# Editing a nanobody against a Cd(II)/Pb(II)-responsive regulator

The target was a Cd(II)/Pb(II)-responsive transcriptional regulator from Pseudomonadota. Its site was a mostly helical surface that mixed small and hydrophobic side chains with polar and charged ones. None of these binders was made or assayed, so every structure and outcome below is a prediction.

Target sequence: MRIGELSRSTGVDIETIRFYEKSGLLPPPARSENGYRDYAHAHLERLAFIRHCRALDMSLADVALLLDSLGTRDPEALVQVDVLVASQLGKVRARLKSMQALEAQLVALQKRCDADHDHHACGILEELVSAAHGEACACHPGATAASPGARPASADHADAAPRSR

Starting nanobody (VHH): QVQLVESGGGLVQAGGSLRLSCAASGSISSFYSVGWYRQAPGKQRELVAVINSEGFKLYADSVEGRSTISSDNAKNTVYLQLSSLKPEDTAVYYCNALQLNEGDPGKFDEYWGQGTQVTVSS

Here is the predicted structure of the unmutated complex.
């Protein structure tokens, strides 16, 4: 199939397909007699796998690891897959915790605005100003100033080497 | 090519502590992961601990709570701190690194050190 058909079938744009080919994630296609790229069904399957992993917020290096590990029985290679899955699960859990904290904050703000329909200042705006100044949020009367928003789970990764993303 | 050199092994009494070092010939920030494995005589090589490029750490059950893996990018060195050592911790400890291949960016190169002997006496 041509690159345009591969793009339509997978939902991956042509520039991204070309980038995966250049980066080694997608093997180079055969050439037709007229010199056009001729992608096989295996390219479609591999590209669908890459797209799925990327939708799970995996880095390109993570996807490369998974692709390199397909069909291996090497115990050390499988350890690296276990590390990847455990690392991704930790990131998902940290994001979920942050979203739950945000949900609770918005619910509390909504309740303060719903409790007063008169010509008072909106409690949402006052709470956002107070939170920006580090004051205790009135929507969370037991909360300390040190607890607004959960710290990202990245604190457990403080030993990470500097990498540009 | 990347070279890994382990150090810090030796003879230690049970209940003692050791810090193993894995010095890399290149920048450790270029590694996808760095890990420690060990092999006791007559046994298969097993994972001890691994740290990935984002700082996520994974420990084998046998050393969890007794070990800490860490990295120092300025020294291009990964450390394994072992405490409360037991005779069953006696093994050759190997440093392992995984790096994306420069010539084939879809593939990984795996590097092993020569190993350092840890002997725990009762």
């Amino acid at each position: 199939m041509r690159i345009g058909e591969l793009s339509r079938s997978t939902g991956v744009d042509i520039e991204t397909i070309r980038f995966y080919e250049k980066s080694g994630l997608l093997p180079p296609p055969a050439r037709s007699e007229n010199g056009y790229r001729d992608y096989a069904h295996a390219h479609l399957e591999r590209l669908a796998f890459i797209r799925h992993c990327r939708a799970l917020d995996m880095s390109l290096a993570d996807v490369a690891l998974l692709l390199d590990s397909l069909g291996t029985r090497d115990p050390e290679a499988l350890v690296q897959v276990d590390v990847l899955v455990a690392s991704q699960l930790g990131k998902v859990r940290a994001r979920l915790k942050s979203m739950q904290a945000l949900e609770a904050q918005l619910v509390a703000l909504q309740k303060r605005c719903d409790a007063d329909h008169d010509h008072h200042a909106c409690g949402i705006l006052e709470e956002l100003v107070s939170a920006a100044h580090g004051e205790a949020c009135a929507c969370h009367p037991g909360a300390t100033a040190a607890s607004p928003g959960a710290r990202p789970a990245s604190a457990d990764h403080a030993d990470a080497a500097p990498r540009s993303r | 090519q990347v070279q890994l050199v382990e150090s810090g092994g030796g003879l230690v009494q049970a209940g003692g502590s050791l810090r193993l070092s894995c010095a890399a010939s290149g920048s450790i920030s270029s590694f996808y992961s760095v890990g420690w494995y060990r092999q006791a005589p007559g046994k298969q090589r097993e994972l001890v601990a691994v740290i990935n490029s984002e700082g996520f750490k994974l420990y084998a059950d046998s050393v969890e709570g007794r070990s800490t893996i860490s990295s120092d990018n300025a020294k291009n060195t990964v450390y394994l701190q072992l405490s409360s050592l037991k005779p069953e911790d006696t093994a050759v400890y190997y440093c392992n690194a995984l790096q994306l291949n420069e010539g084939d960016p879809g593939k990984f190169d795996e590097y092993w050190g020569q190993g350092t002997q840890v002997t725990v006496s009762s």

Residues are numbered sequentially along each chain, without an antibody numbering scheme. Each trial edited the parent sequence, meaning the best design up to that point, and was compared with it.

## Trial 1: E54Y

E54Y ranked far worse than the parent sequence. In the binder's CDR2, E54 had formed a salt bridge with target K91, whereas the tyrosine variant could not be placed reliably on the target. A bulky, neutral ring probably made a poor substitute for a carboxylate facing lysine. The edit was dropped.

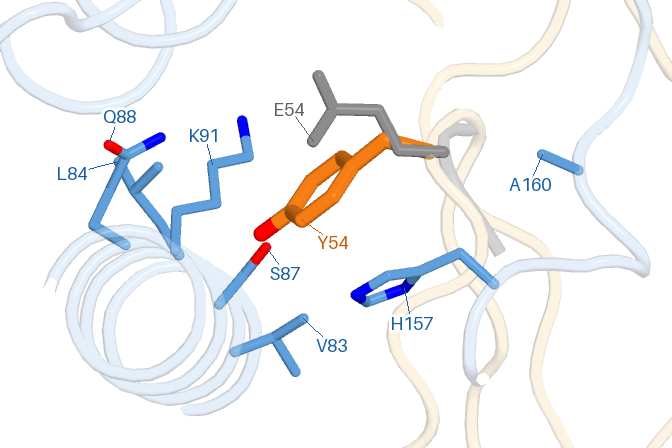
E54Y overlaid on the earlier pose near target S87, Q88 and K91, with the old side chain gray, the new one orange and target residues blue. Dashes in these pictures mark polar contacts in a single prediction; the description keeps to bonds found in a majority of the models.

## Trial 2: F108A

With F108A, predicted affinity was far lower. The CDR3 phenylalanine had rested against target A64 and L65, and the alanine variant had no dependable binding geometry. A lone methyl group presumably left that hydrophobic patch uncovered, and F108 was retained.

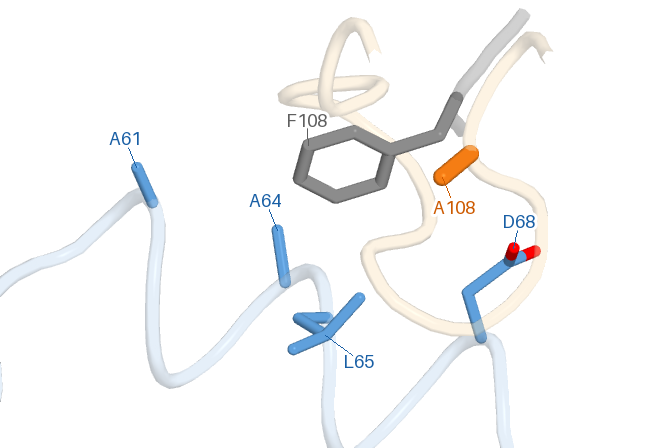
F108A overlaid on the earlier pose, with target A61, A64, L65 and D68.

## Trial 3: L58F

L58F scored below the parent sequence and was set aside. L58 in CDR2 had lain against target V83; with phenylalanine, the modelled complex became uncertain. Both side chains are hydrophobic, so the larger, flatter ring may simply have fitted the valine less well.

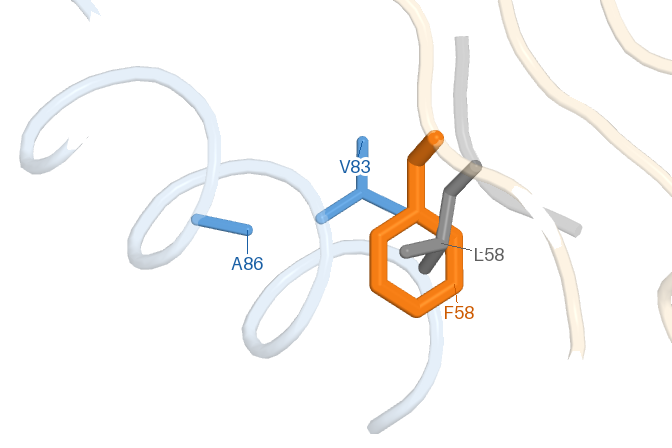
L58F beside target V83 and A86.

## Trial 4: E54Q

The E54Q variant was expected to be a far weaker binder and was discarded. Glutamine has nearly the shape of glutamate but cannot form its salt bridge to target K91, and no reliable pose emerged. This suggested that lost charge, even without added bulk, was enough to harm the CDR2 contact.

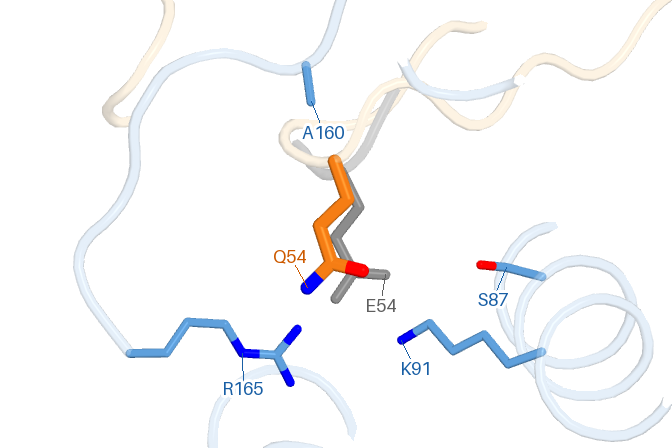
E54Q overlaid on the earlier pose, near target S87 and K91.

## Trial 5: E54N

E54N scored far below the parent sequence. This shorter amide also removed the charge opposite target K91 and left the binder's placement unresolved. The ability to form hydrogen bonds apparently did not replace the ion pair, so E54 stayed.

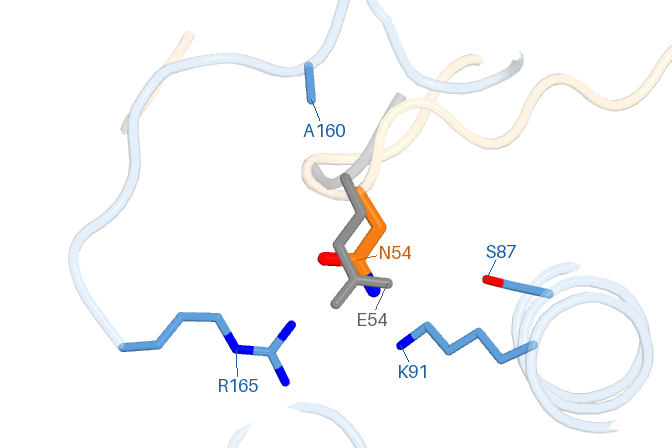
E54N overlaid on the earlier pose, near target S87 and K91.

## Trial 6: Y32F+K57G

Y32F+K57G ranked far worse, and neither edit was kept. Y32 in CDR1 had covered target A61, D62 and L65 and hydrogen-bonded to D62, while K57 in CDR2 had only grazed target D159. The variant gave no trustworthy pose. Losing the tyrosine hydroxyl could have mattered, as could a flexible glycine in CDR2, but the pairing did not separate them.

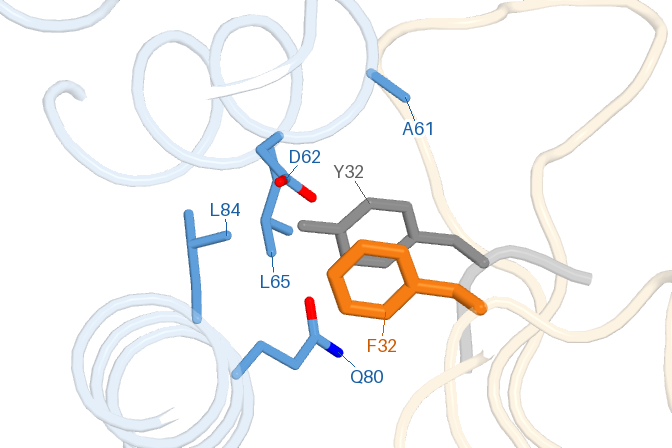
The Y32F edit, with target A61, D62 and L65.

## Trial 7: L100A

Predicted affinity was lower with L100A, which was not carried forward. L100 in CDR3 had made only marginal contact with target A64, yet the alanine variant's position on the target was uncertain. So light a contact hardly explained the loss; the leucine may also have supported the loop's shape.

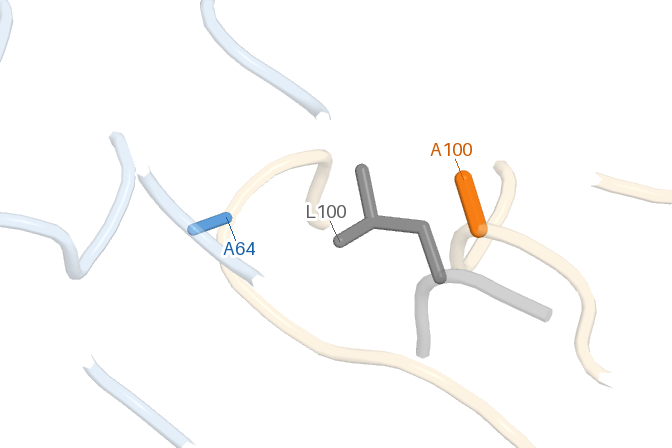
L100A near target A64.

## Trial 8: E110R

E110R ranked far better and became the parent sequence. E110 in CDR3 had just brushed target E76, putting one acid near another. Arginine instead formed a salt bridge with target D68 and lay against A77, although the backbone hydrogen bond from binder G106 to target S23 was lost. The gain could have come from the new contacts, from relief of charge repulsion, or from both.

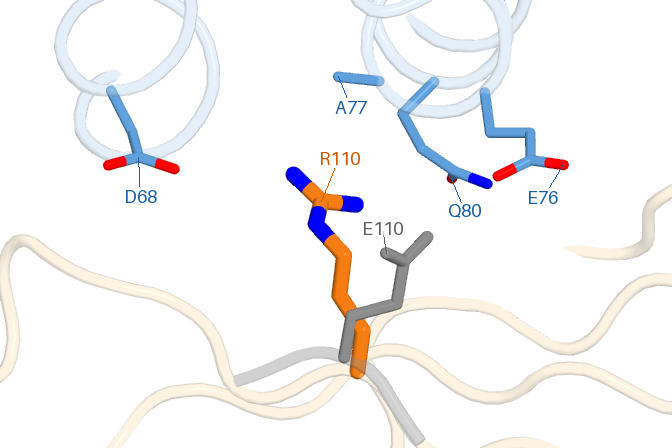
E110R among target D68, E76, A77 and Q80.

## Trial 9: Y32F+F56M

For Y32F+F56M, predicted affinity was far lower, and the pair was dropped. Phenylalanine removed the hydroxyl available to target D62, while methionine replaced a CDR2 ring that had spread across target V83, A86 and S87. The complex could not be modelled with confidence. Both pairs containing Y32F had now lost heavily, which cast suspicion on that edit without isolating it.

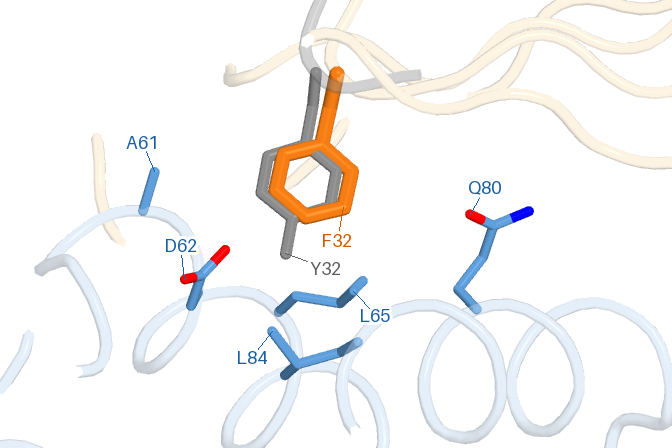
The Y32F edit near target A61, D62 and L65.

## Trial 10: Q99R

Q99R scored about level with the parent sequence and was not adopted. Neither side chain at this CDR3 position kept a stable contact with the target, so the added charge seemed to have no partner.

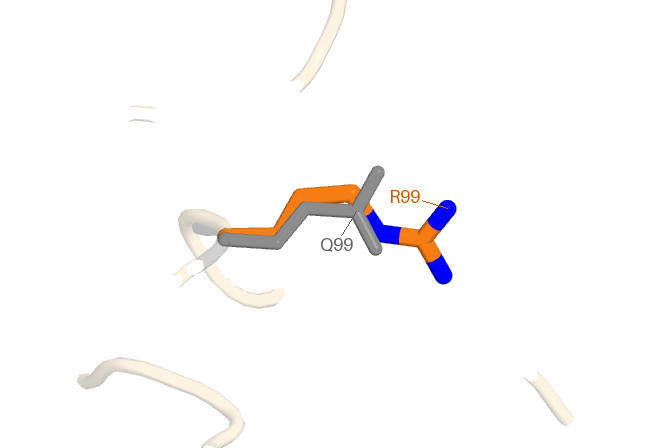
Q99R, with no target residue close enough to draw.

## Trial 11: S33T

S33T was expected to be a stronger binder and was carried forward. Threonine preserved the CDR1 hydrogen bond to target Q80 and added packing against the same residue, plausibly through its extra methyl group. Elsewhere, binder Y37 gained contact with target V79, and binder N52 recovered its starting hydrogen bond to target S87. Target E76 changed salt-bridge partners from binder R45 to R110. These shifts may have shared in the gain.

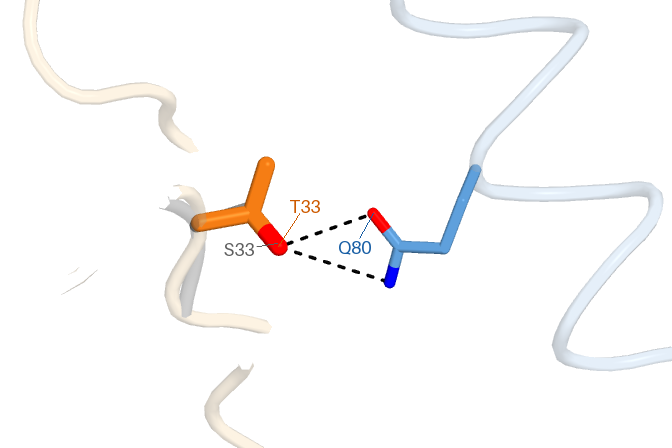
S33T beside target Q80.

## Trial 12: Y32L

Y32L scored far below the parent sequence and was discarded. Leucine held no lasting target contact, giving up both the tyrosine's packing against A61, D62 and L65 and its hydrogen bond to D62. Binder F108 gained contact with target D68, but binder R110 lost its bridge to E76. This single edit indicated that hydrophobicity alone was insufficient here, though it removed ring and hydroxyl together.

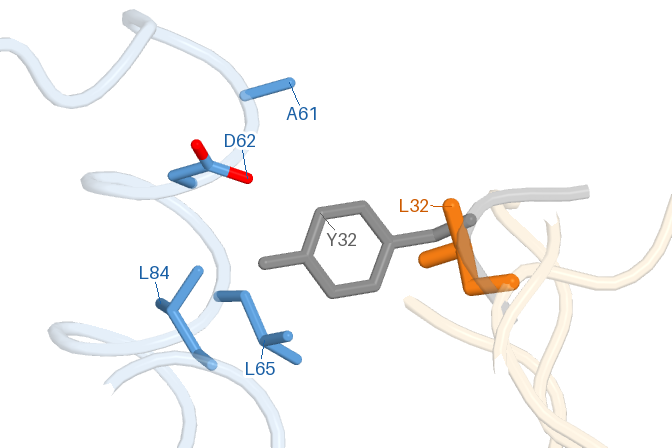
Y32L with target A61, D62, L65 and L84.

## Trial 13: E54D

Predicted affinity was essentially unchanged by E54D, so the parent sequence kept glutamate. The shorter aspartate still formed the salt bridge with target K91. Set against the tyrosine, glutamine and asparagine results, this pointed to negative charge as the requirement, with some freedom in length.

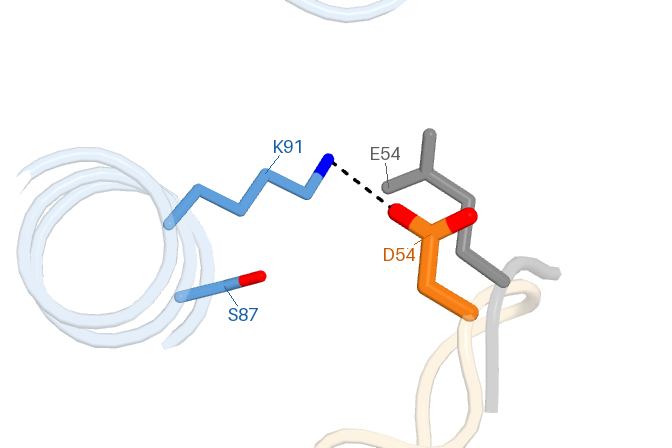
E54D near target S87 and K91.

## Trial 14: N101S+D104R

N101S+D104R ranked better, and both edits entered the parent sequence. Neither CDR3 position had a persistent target contact before or after, so the contacts did not explain the gain. A change in loop conformation, or a more positive loop near an acidic surface, was possible. Neither edit could be credited alone.

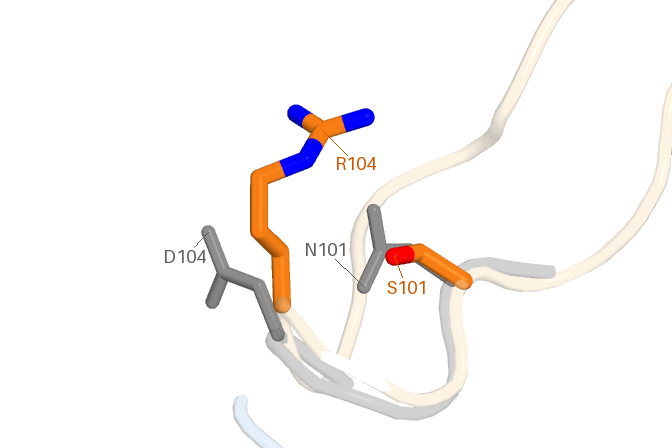
N101S+D104R, with no target residue close enough to draw.

## Trial 15: L100Y

L100Y ranked about the same and was not kept. By this stage L100 in CDR3 lay against target A61, and tyrosine extended that contact to A64. Binder F108 also reached A61, and binder Y37 and R45 engaged target E76, but binder R110 lost its bridge to D68. Together with L100A, this suggested that the position benefited from a sizeable side chain but gained nothing from exceeding leucine.

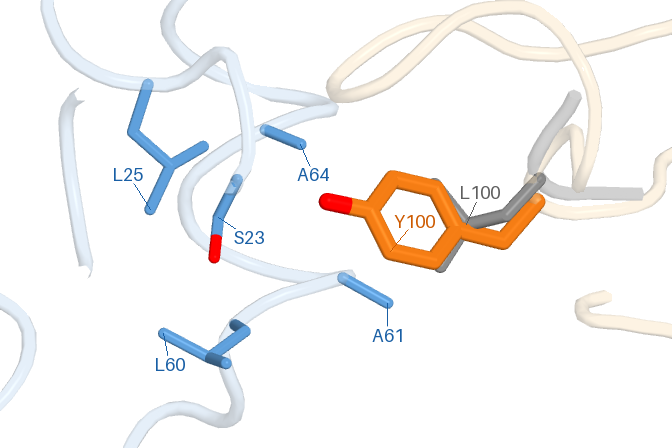
L100Y near target S23, L60, A61 and A64.

## Trial 16: R110S

R110S scored on a par with the parent sequence, which retained arginine. Serine gave up the salt bridges to target D68 and E76 and made no consistent contact of its own. Meanwhile, framework Y37 returned to packing against E76 and R45 bridged to it, perhaps compensating. The earlier gain from E110R may therefore have owed much to removing glutamate, although the two trials had different parent sequences.

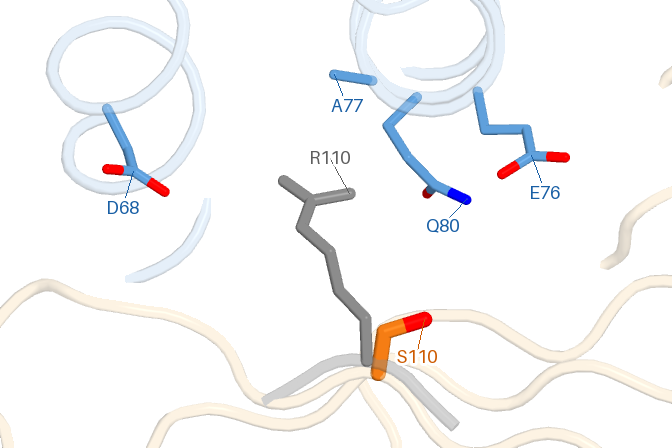
R110S with target D68, E76, A77 and Q80.

## Trial 17: L98I

The L98I variant was expected to be neither a stronger nor a weaker binder, and L98 stayed. Both isomers at this CDR3 position rested against target Q80. Binder Y37 moved from target V79 to E76, R45 bridged to E76, and R110 exchanged target D68 for D74. The shared hydrophobic bulk apparently mattered more than where the side chain branched.

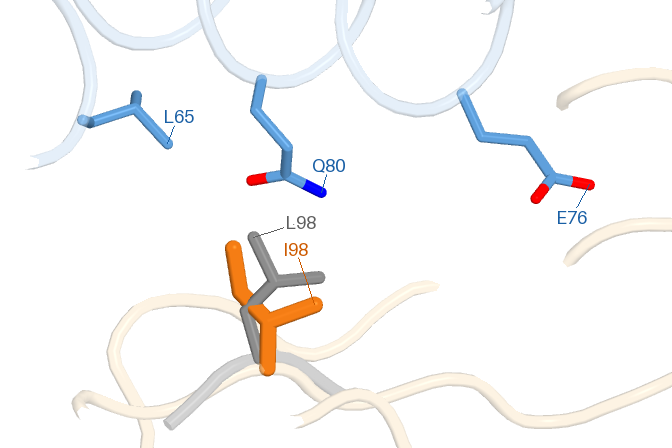
L98I among target L65, E76 and Q80.

## The final design

The best design came from trial 14 and carried S33T+N101S+D104R+E110R. It ranked far better than the starting nanobody, and its interface was predicted with confidence.

Final sequence: QVQLVESGGGLVQAGGSLRLSCAASGSISSFYTVGWYRQAPGKQRELVAVINSEGFKLYADSVEGRSTISSDNAKNTVYLQLSSLKPEDTAVYYCNALQLSEGRPGKFDRYWGQGTQVTVSS

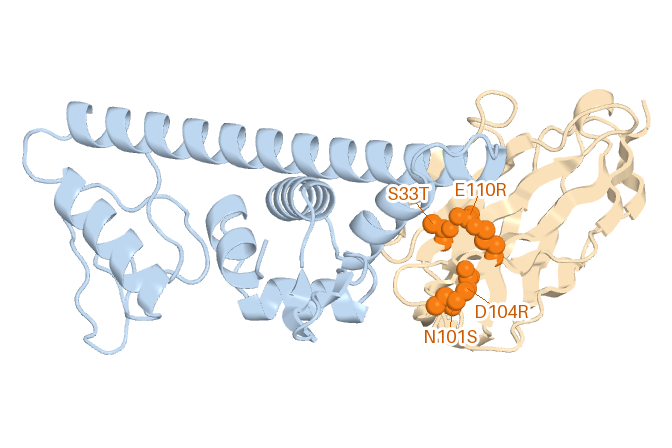
The final complex, with the target pale blue, the binder pale orange and the side chains that differ from the start as orange spheres.

## What this target wants from a binder

The predictions favored an acid at binder position 54, either glutamate or aspartate, opposite target K91. They also favored tyrosine at 32, covering target A61, D62 and L65 and hydrogen-bonding to D62, and the large hydrophobic F108 over target A64 and L65. Around target Q80, threonine at 33 was preferred to serine, and either leucine or isoleucine served at 98. Leucine suited position 58 beside target V83, while position 100 accepted leucine or tyrosine. Near target D68 and E76, arginine at 110 was preferred to glutamate, and serine later did about as well as arginine. N101S+D104R helped as a pair, for reasons the contacts left open.

The final model also placed binder Y37 and L47 against target V79, V50 and F56 against V83, and W112 against E76. Binder N52 hydrogen-bonded to target S87, P105 and G106 met S23, and K107 paired with D68. None of these binder positions was edited alone, so their preferences remained unknown.

The predictions argued against a neutral residue at 54, leucine at 32, alanine at 100 or 108, phenylalanine at 58 and glutamate at 110. Y32F also looked risky, though it was only tried alongside other edits.